# Shaping a minibinder against a UspA domain-containing protein

A protein surface that mixes backbone amides, hydrophobic side chains and charges poses a compound problem: a binder must pair the first and cover the second without stranding the third. The target here, a UspA domain-containing protein from an Acidobacteriota bacterium, offered such a site. All structures and binding outcomes below were predicted, not measured.

Target sequence: MVSLYLRQKRLLHRRDPVLHDRMIQPQNEEEGMAQQMRKPKRILVGLKTLENAVELTTLASRLGSRGASLILVHVIELPDNTALDAEVPDLEAAAQKILRAGESVARRSHLKARTLVLRAHSASYALLDELKEKKSDLAVLGYHHGRTLGEIVFGTTAKHVAEHSPCYVVFGIPPRK

Starting minibinder, 73 residues: MSKKEFYKKVIEFAKKRGTSAIVGSKGKAVAMDGENLYVIKPDGEIEEIPLSKEVKKLPPSELLSYIINKYLN

Structure prediction before any mutation:
Amino acid sequence: MVSLYLRQKRLLHRRDPVLHDRMIQPQNEEEGMAQQMRKPKRILVGLKTLENAVELTTLASRLGSRGASLILVHVIELPDNTALDAEVPDLEAAAQKILRAGESVARRSHLKARTLVLRAHSASYALLDELKEKKSDLAVLGYHHGRTLGEIVFGTTAKHVAEHSPCYVVFGIPPRK
Amino acid sequence: MSKKEFYKKVIEFAKKRGTSAIVGSKGKAVAMDGENLYVIKPDGEIEEIPLSKEVKKLPPSELLSYIINKYLN
């Protein structure tokens, strides 16, 4: 489990002081890694809510290799009948709060992080295009236990990205409290 | 089963158990808790595989690589 549960368990039980020798992979690593998933270096994190920004960015930070970079993305998804250049200051402010929360996590983890706000009629297409553009090697997305029936959009985004992503996708699904 | 139906099943399985899932583009997925892997196959069949003591000790990035290379490639 590459999740918060596994992370918590790892933190409590990691007591081996000789880990440095275990990290060495001497055999033709470049050639072998070309055919297998390398430790992620360019991770896109899709942040939809302030509530999960910390959790998802924490997960991404733990999955990344040393020196990995994060791109923290929030998509303002606008209805088809709304121009993408419409003035939506409340949505822009909310996006910045979400992205700042994620940046704080990345900073504490000593990882480079960039933020990006996208506007689109389809969050999934915007995220897929960004994964290709940034040549990301891992996507981290969230799925929420919704309070309302109307929070289907992120779930649909997650399914569509999983179907078409050029890289592996990890869904951070927090346990119910 | 269709790709849309498969990914819906993966998300619902992980949601029900409160776990994360790793989804590959080739119609396989892995979910896990602290004790087991759950390999979700393209036909929707789910295989439960106990995590060995050695795998449980892996750092998160090495665990991710191990899972992807062994079960999702």
């Amino acid at each position: 489990m590459v999740s918060l549960y596994l992370r918590q368990k790892r933190l409590l039980h990691r007591r081996d002081p000789v880990l440095h020798d275990r990290m060495i992979q001497p055999q033709n690593e470049e050639e072998g890694m070309a055919q297998q998933m390398r430790k992620p270096k360019r991770i896109l994190v899709g942040l939809k809510t302030l509530e999960n920004a910390v959790e998802l960015t924490t997960l991404a930070s733990r999955l990344g290799s040393r020196g990995a970079s994060l791109i923290l993305v929030h998509v303002i998804e606008l209805p088809d009948n709304t121009a993408l250049d419409a003035e939506v200051p409340d949505l822009e402010a909310a996006a910045q709060k979400i992205l700042r929360a994620g940046e704080s996590v990345a900073r504490r983890s000593h990882l480079k992080a960039r933020t990006l706000v996208l506007r689109a009629h389809s969050a999934s297409y915007a995220l897929l295009d960004e994964l290709k553009e940034k040549k990301s090697d891992l996507a981290v997305l969230g799925y929420h236990h919704g309070r309302t029936l109307g929070e289907i959009v992120f779930g649909t985004t997650a399914k569509h990205v999983a179907e078409h992503s050029p890289c592996y996708v990890v869904f951070g699904i927090p346990p119910r409290k | 089963m269709s790709k849309k139906e498969f990914y819906k099943k993966v998300i619902e399985f992980a949601k029900k158990r409160g776990t994360s899932a790793i989804v590959g583009s080739k119609g396989k997925a892995v979910a896990m808790d602290g004790e087991n892997l759950y390999v979700i196959k393209p036909d929707g069949e789910i295989e439960e595989i106990p995590l060995s003591k050695e795998v449980k000790k892996l750092p998160p990035s090495e665990l991710l690589s191990y899972i992807i290379n062994k079960y999702l490639n």

The binder's strand 1 initially paired with target Val169 and Phe171. Its helix 1 lay against target Tyr143, Lys159, Ala162 and Glu163, and its helix 3 reached target Met37, Pro40, Leu63 and Tyr168. Each round was compared with the best design so far, called the template.

## The paired strand and its surroundings

Round 1 tested V23F. Binder Val23, in strand 1, made a backbone hydrogen bond with target Val169 and packed against Phe171. The prediction came out worse than for the template. No reliable binding mode was found, suggesting that this design did not readily accommodate the ring.

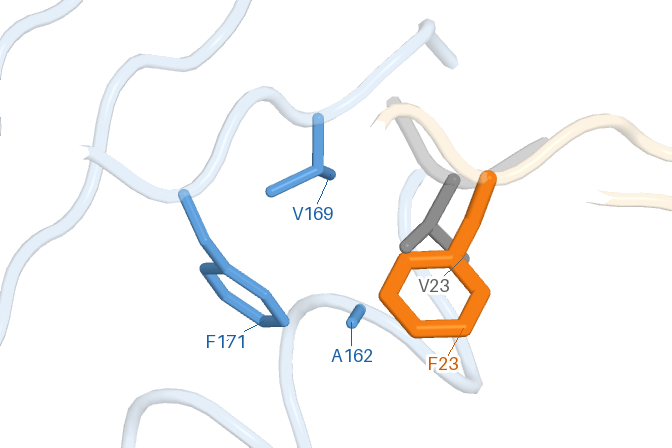
V23F near target Ala162, Val169 and Phe171, with the old side chain gray, the new one orange and target residues blue. Throughout, dashed lines are the polar contacts of just the one model drawn; some don't hold up in repeat predictions, and the text doesn't count them.

Round 2 introduced M32A in strand 2, where binder Met32 had no consistent target contact. Expected binding was about the same, and the template was retained. Alanine also stayed clear of the target, although binder Ser20 gained a hydrogen bond to the backbone of target Ile173.

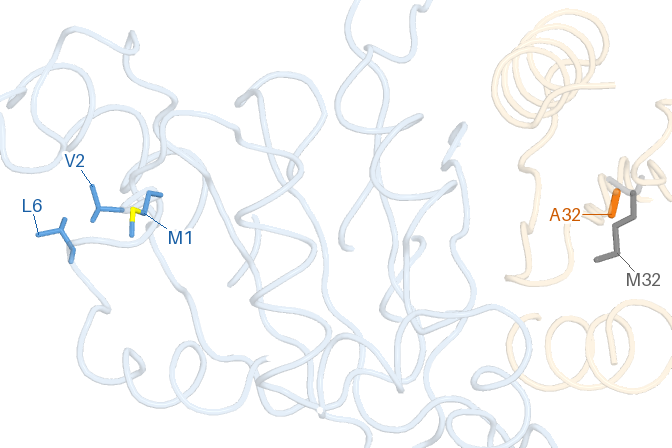
M32A with target Met1, Val2 and Leu6.

Round 3 combined S20D and S25P. Binder Ser20, in strand 1, grazed target Phe171, Gly172 and Ile173, while Ser25, in the following loop, grazed target Ser165. The pair improved modelled binding and became the template. In a shifted pose, Asp20 hydrogen-bonded to the target's Ile173 backbone and Pro25 packed against its Tyr168. Either could have helped secure an end of the strand.

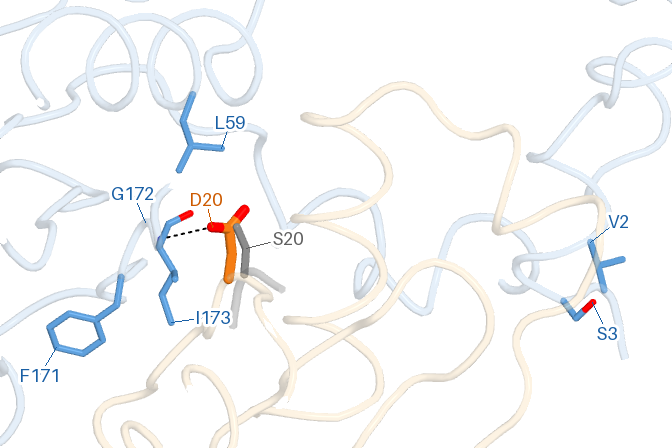
S20D with target Phe171, Gly172 and Ile173.

Round 4 made I22L, V23L and S65W. Binder Ile22 had rested on target Val170, Val23 on target Phe171, and Ser65 of helix 3 on target Met37. Predicted affinity turned out far lower, with no dependable pose. Losing two β-branched residues, which favor strands, or adding a bulky indole might have been responsible.

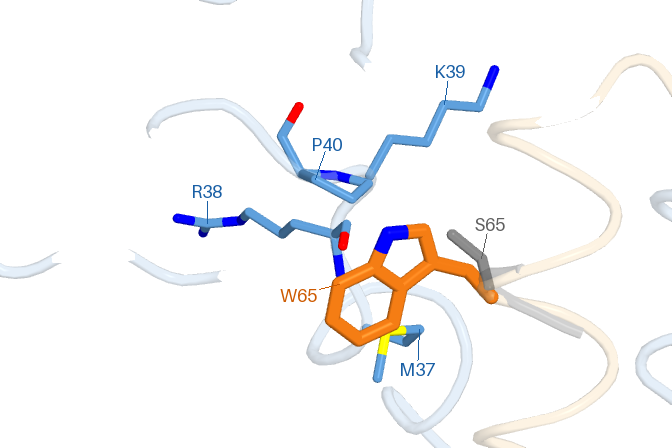
S65W, overlaid on the earlier pose, with target Met37, Arg38, Lys39 and Pro40.

## Helix 3

Round 5 tried S65V alone, again replacing the serine against target Met37. The variant was computed to be better and became the template. The pose shifted, Val65 packed against target Lys39, and binder Asn69 recovered a hydrogen bond to the target's Met37 backbone that round 3 had removed. A compact nonpolar group probably suited the aliphatic stem of the lysine.

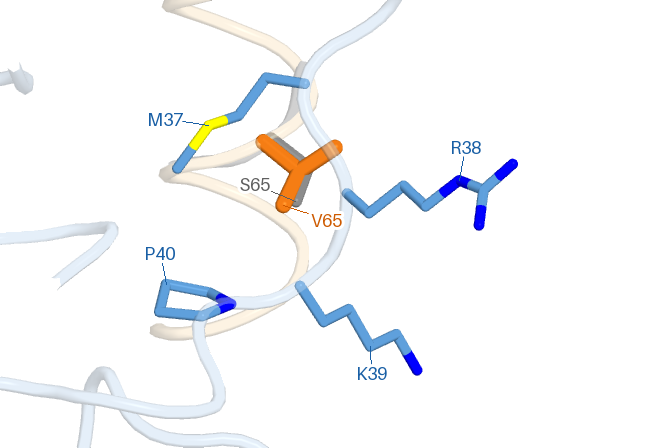
S65V with target Met37, Arg38, Lys39 and Pro40.

Round 6 examined L64M, where binder Leu64 occupied a hydrophobic patch formed by target Pro40, Leu63 and Leu138. The change was expected to strengthen binding and was carried forward. Met64 kept the same partners, and binder Ser61 gained contact with target Lys39. The flexible, unbranched side chain may have fitted the patch more closely.

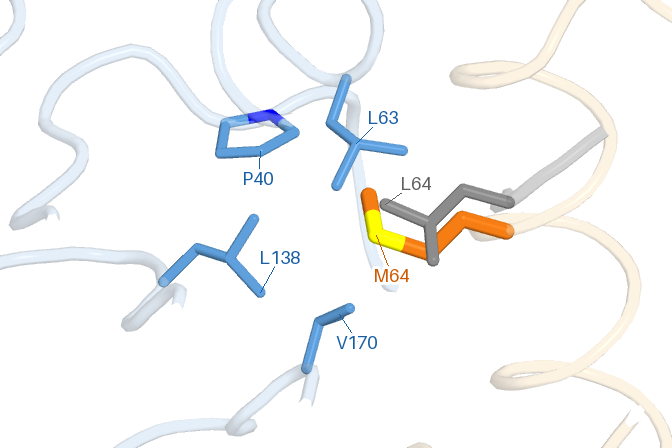
L64M with target Pro40, Leu63, Leu138 and Val170.

## Around target Tyr168

Round 7 brought together I22V, P25L and L72E. Binder Ile22 now only brushed target Tyr168, Val169 and Val170; Pro25 lay on target Cys167 and Tyr168, and Leu72 of helix 3 on the same tyrosine. The set greatly worsened modelled binding, and no convincing complex emerged. Disturbing both nonpolar partners of the tyrosine was a plausible cause.

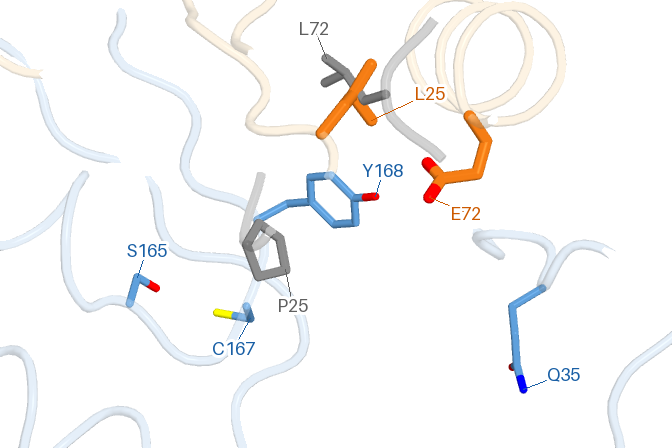
P25L and L72E, overlaid on the earlier pose, with target Gln35, Cys167 and Tyr168.

Round 8 comprised E12G, P25K and N73D. Binder Glu12, in helix 1, skimmed target Lys159, Pro25 lay as before, and the terminal Asn73 hydrogen-bonded to the target's Tyr168 and Gln35 backbone. Computed affinity proved far lower. Lys25 bonded to the backbone of target Pro166 but left Tyr168, Asp73 lost both hydrogen bonds, and Gly12 made no lasting contact. These losses, or glycine's weakening of a helix, could have explained the decline.

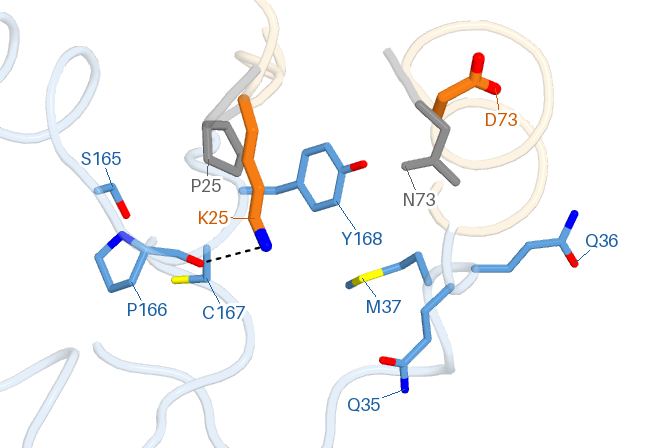
P25K and N73D with target Gln35, Pro166, Cys167 and Tyr168.

## Around target Phe171 and the flanking helices

Round 9 paired A21V with V23F. Binder Ala21 and Val23 made backbone hydrogen bonds with target Phe171 and Val169, respectively, and Val23 packed against target Ala162 and Phe171. Relative to the template, the prediction was far worse. All these contacts survived, so they offered no explanation.

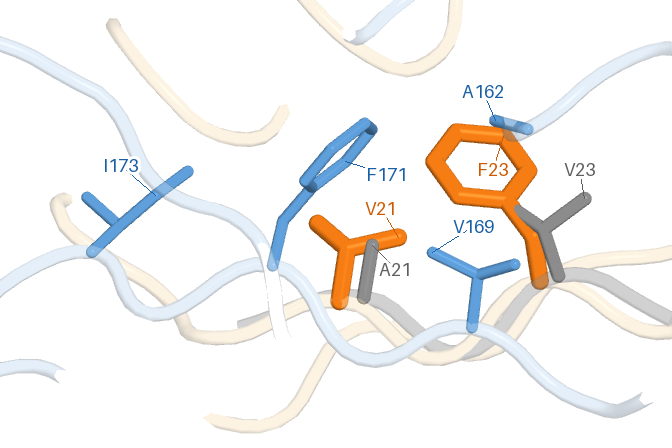
V23F and A21V with target Ala162, Val169, Phe171 and Ile173.

Round 10 applied I11L, I68F and N69D. Binder Ile11, in helix 1, touched target Ala158, Lys159 and Phe171. In helix 3, Ile68 touched target Met37 and Tyr168, and Asn69 hydrogen-bonded to target Gln36 and the Met37 backbone. Binding was expected to weaken sharply, and the binder could not be placed reliably. Aspartate lacks asparagine's side-chain hydrogen-bond donor, although either hydrophobic substitution might also have fitted poorly.

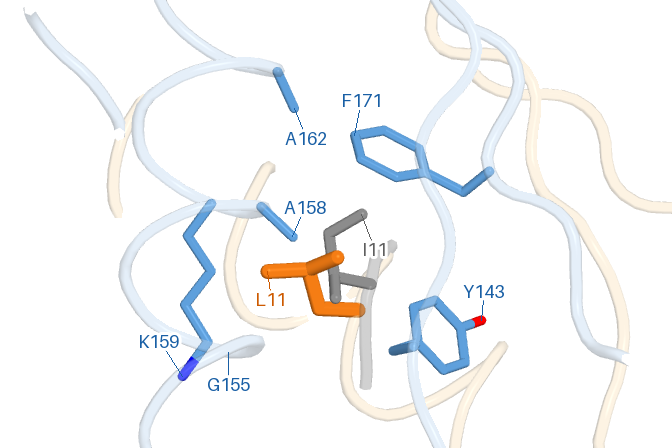
I11L, overlaid on the earlier pose, with target Ala158, Lys159 and Phe171.

Round 11 tested I11K, D20S and P60L. Binder Ile11 sat as before, Asp20 bonded to the backbone of target Ile173, and Pro60 of helix 3 rested on target Arg62. The combination severely impaired predicted binding and gave no trustworthy pose. One possible cause was a positive charge placed in nonpolar packing beside target Lys159.

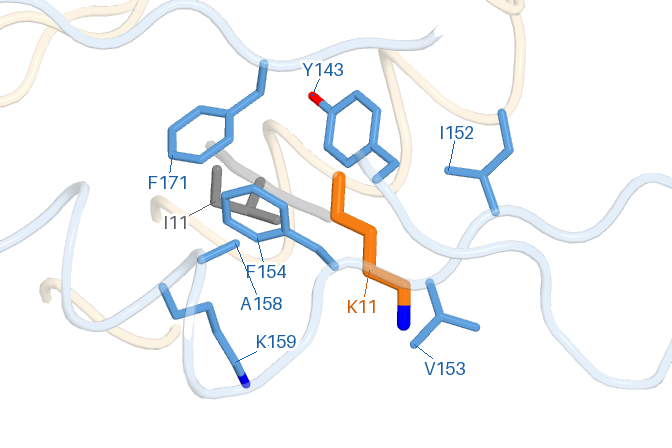
I11K with target Tyr143, Phe154, Ala158, Lys159 and Phe171.

Round 12 joined K4D, I11M and V23F. Binder Lys4, in helix 1, lightly touched target Glu163, while Ile11 and Val23 flanked target Phe171. Modelled affinity turned out higher, and all three changes entered the template. Asp4 formed a salt bridge with target Lys159, despite lying near the like-charged Glu163. Met11 packed against target Phe154 and Phe171, Phe23 kept valine's partners, and binder Tyr7 gained contact with target Ala158, Lys159 and Phe171. Given rounds 1 and 9, the effect of Phe23 apparently depended on context, perhaps on this repacking of helix 1.

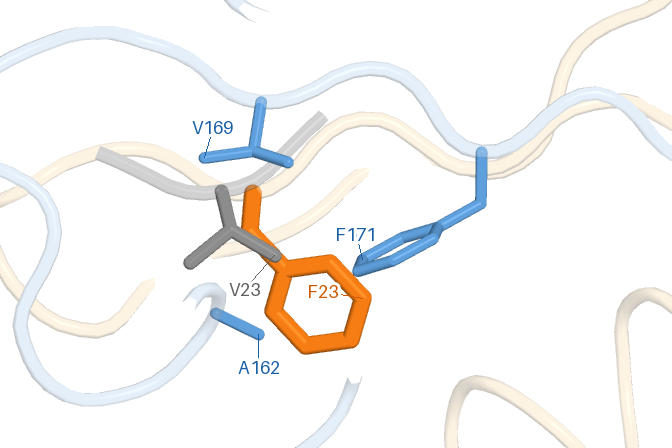
V23F with target Ala162, Val169 and Phe171.

Round 13 introduced A21V, F23K and P25D. Binder Ala21 paired with target Phe171, Phe23 covered target Ala162 and Phe171, and Pro25 covered target Cys167 and Tyr168. The computed result was far worse than the template's. The pose moved and the backbone pairing persisted, but Lys23 and Asp25 lost their predecessors' packing. Charged groups probably suited these nonpolar surfaces poorly.

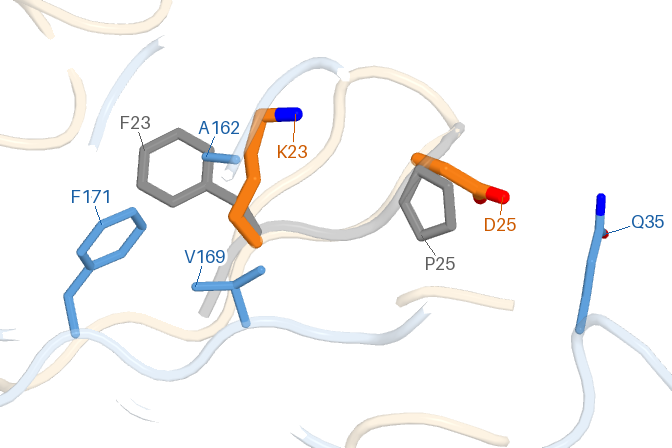
F23K and P25D, with the old binder overlaid on the new pose, near target Gln35, Ala162, Val169 and Phe171.

## Helix 1 and the interface rim

Round 14 made Y7F, K15I and G24S. In helix 1, binder Tyr7 contacted target Ala158, Lys159, Ala162 and Phe171, while Lys15 contacted target Ile152 and Phe154 and bonded to the Ile152 backbone. Binder Gly24, in strand 1, grazed target Tyr168. The changes were predicted to strengthen binding and were adopted. Phe7 additionally reached target Phe154, Ile15 packed against target Tyr143, Phe154 and Ile173, and Ser24 met target Tyr168. Fuller coverage of the aromatic surface probably helped, though no change was isolated.

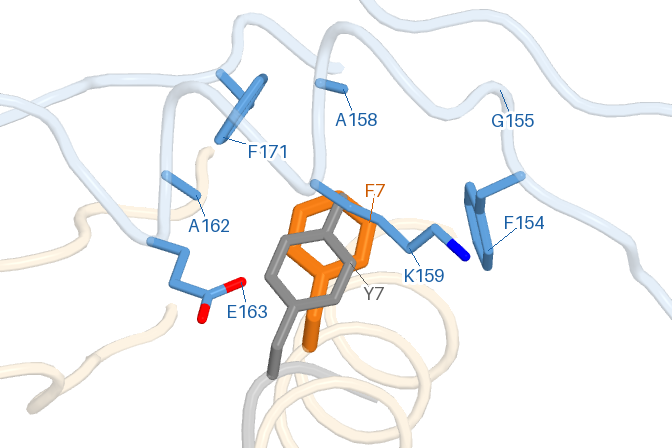
Y7F with target Phe154, Ala158, Lys159, Ala162 and Phe171.

Round 15 examined M11H, where binder Met11 now lay among target Tyr143, Phe154 and Phe171. This left modelled binding about level, and methionine was kept. His11 retained those partners and hydrogen-bonded to the target's Tyr143 and Ala158 backbone, but binder Phe7 lost contact with target Phe154 and Ala158. Gains and losses may have cancelled.

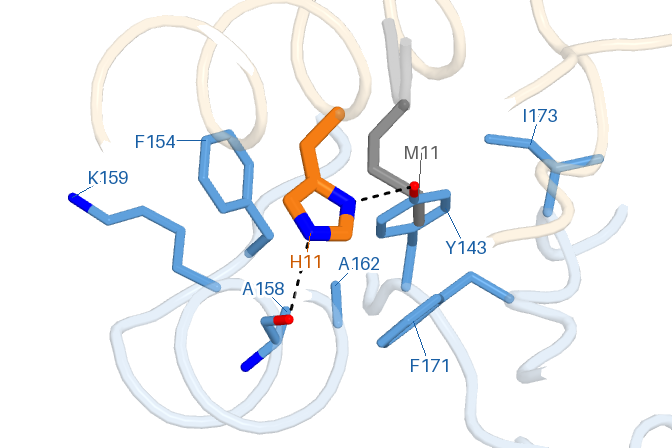
M11H with target Tyr143, Phe154, Ala158 and Phe171.

Round 16 tested E12Q, at a binder glutamate that by then packed against target Ile152 and Phe154. Predicted affinity was essentially unchanged, and the template stood. Gln12 retained the Phe154 contact, suggesting that the charge mattered little here.

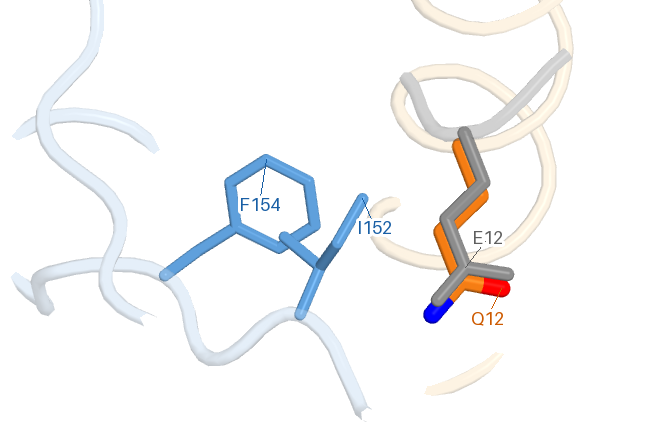
E12Q with target Ile152 and Phe154.

Round 17 combined T19I, A21L and N73Y. Binder Thr19, in a loop, brushed target Ile173, Ala21 paired with target Phe171, and Asn73 bonded to the backbone of target Gln35. The prediction was worse than for the template. Ile19 remained peripheral, Leu21 kept the pairing, and Tyr73 bonded to the backbone of target Ala34 and Gln35. Binder Phe7, however, lost contact with target Phe171, possibly because the larger residue at 21 disturbed the packing nearby.

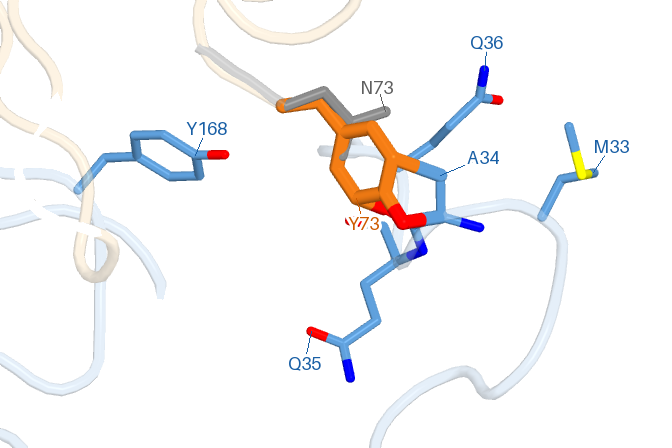
N73Y with target Ala34, Gln35, Gln36 and Tyr168.

## The complete interface

The best design was the template from round 14, which had a confidently modelled interface and was predicted to bind far better than the starting design.

Final sequence: MSKDEFFKKVMEFAIKRGTDAIFSPKGKAVAMDGENLYVIKPDGEIEEIPLSKEVKKLPPSELMVYIINKYLN

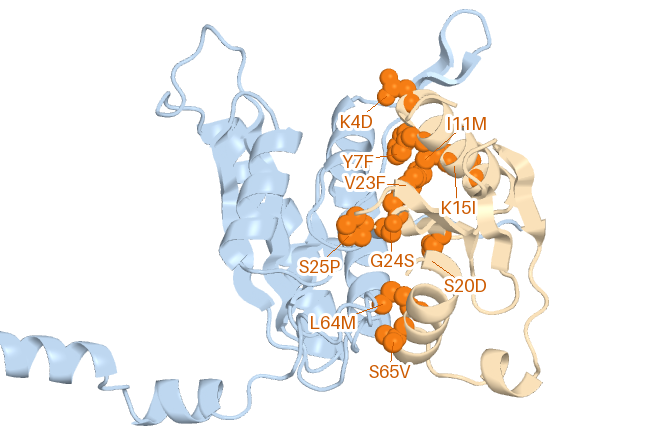
The final complex, with the target pale blue, the binder pale orange and side chains that differ from the start as orange spheres.

The predictions favored a strand paired with target Val169 and Phe171 through binder positions 23 and 21, flanked by Asp20 and Pro25. They favored nonpolar residues at binder positions 7, 11, 15 and 23 over target Tyr143, Phe154, Ala162 and Phe171. Histidine was tolerated at 11, and Phe23 was favored only in a design that also gained Asp4 and Met11.

In helix 3, the clearest individual preferences were flexible Met64 against target Pro40, Leu63 and Leu138, and compact Val65 beside target Met37 and Lys39. The favored designs also kept binder Ile68 and Leu72 on target Tyr168, and Asn69 beside target Gln36 and Met37. Acidic binder residues at 4 and 62 lay near target Lys159 and Lys39.

The predictions argued against enlarging binder Ala21, replacing Pro25, or placing charges at binder positions 11, 23, 69, 72 and 73. Each of these was tested only in combination with other changes, so the individual warnings remained provisional.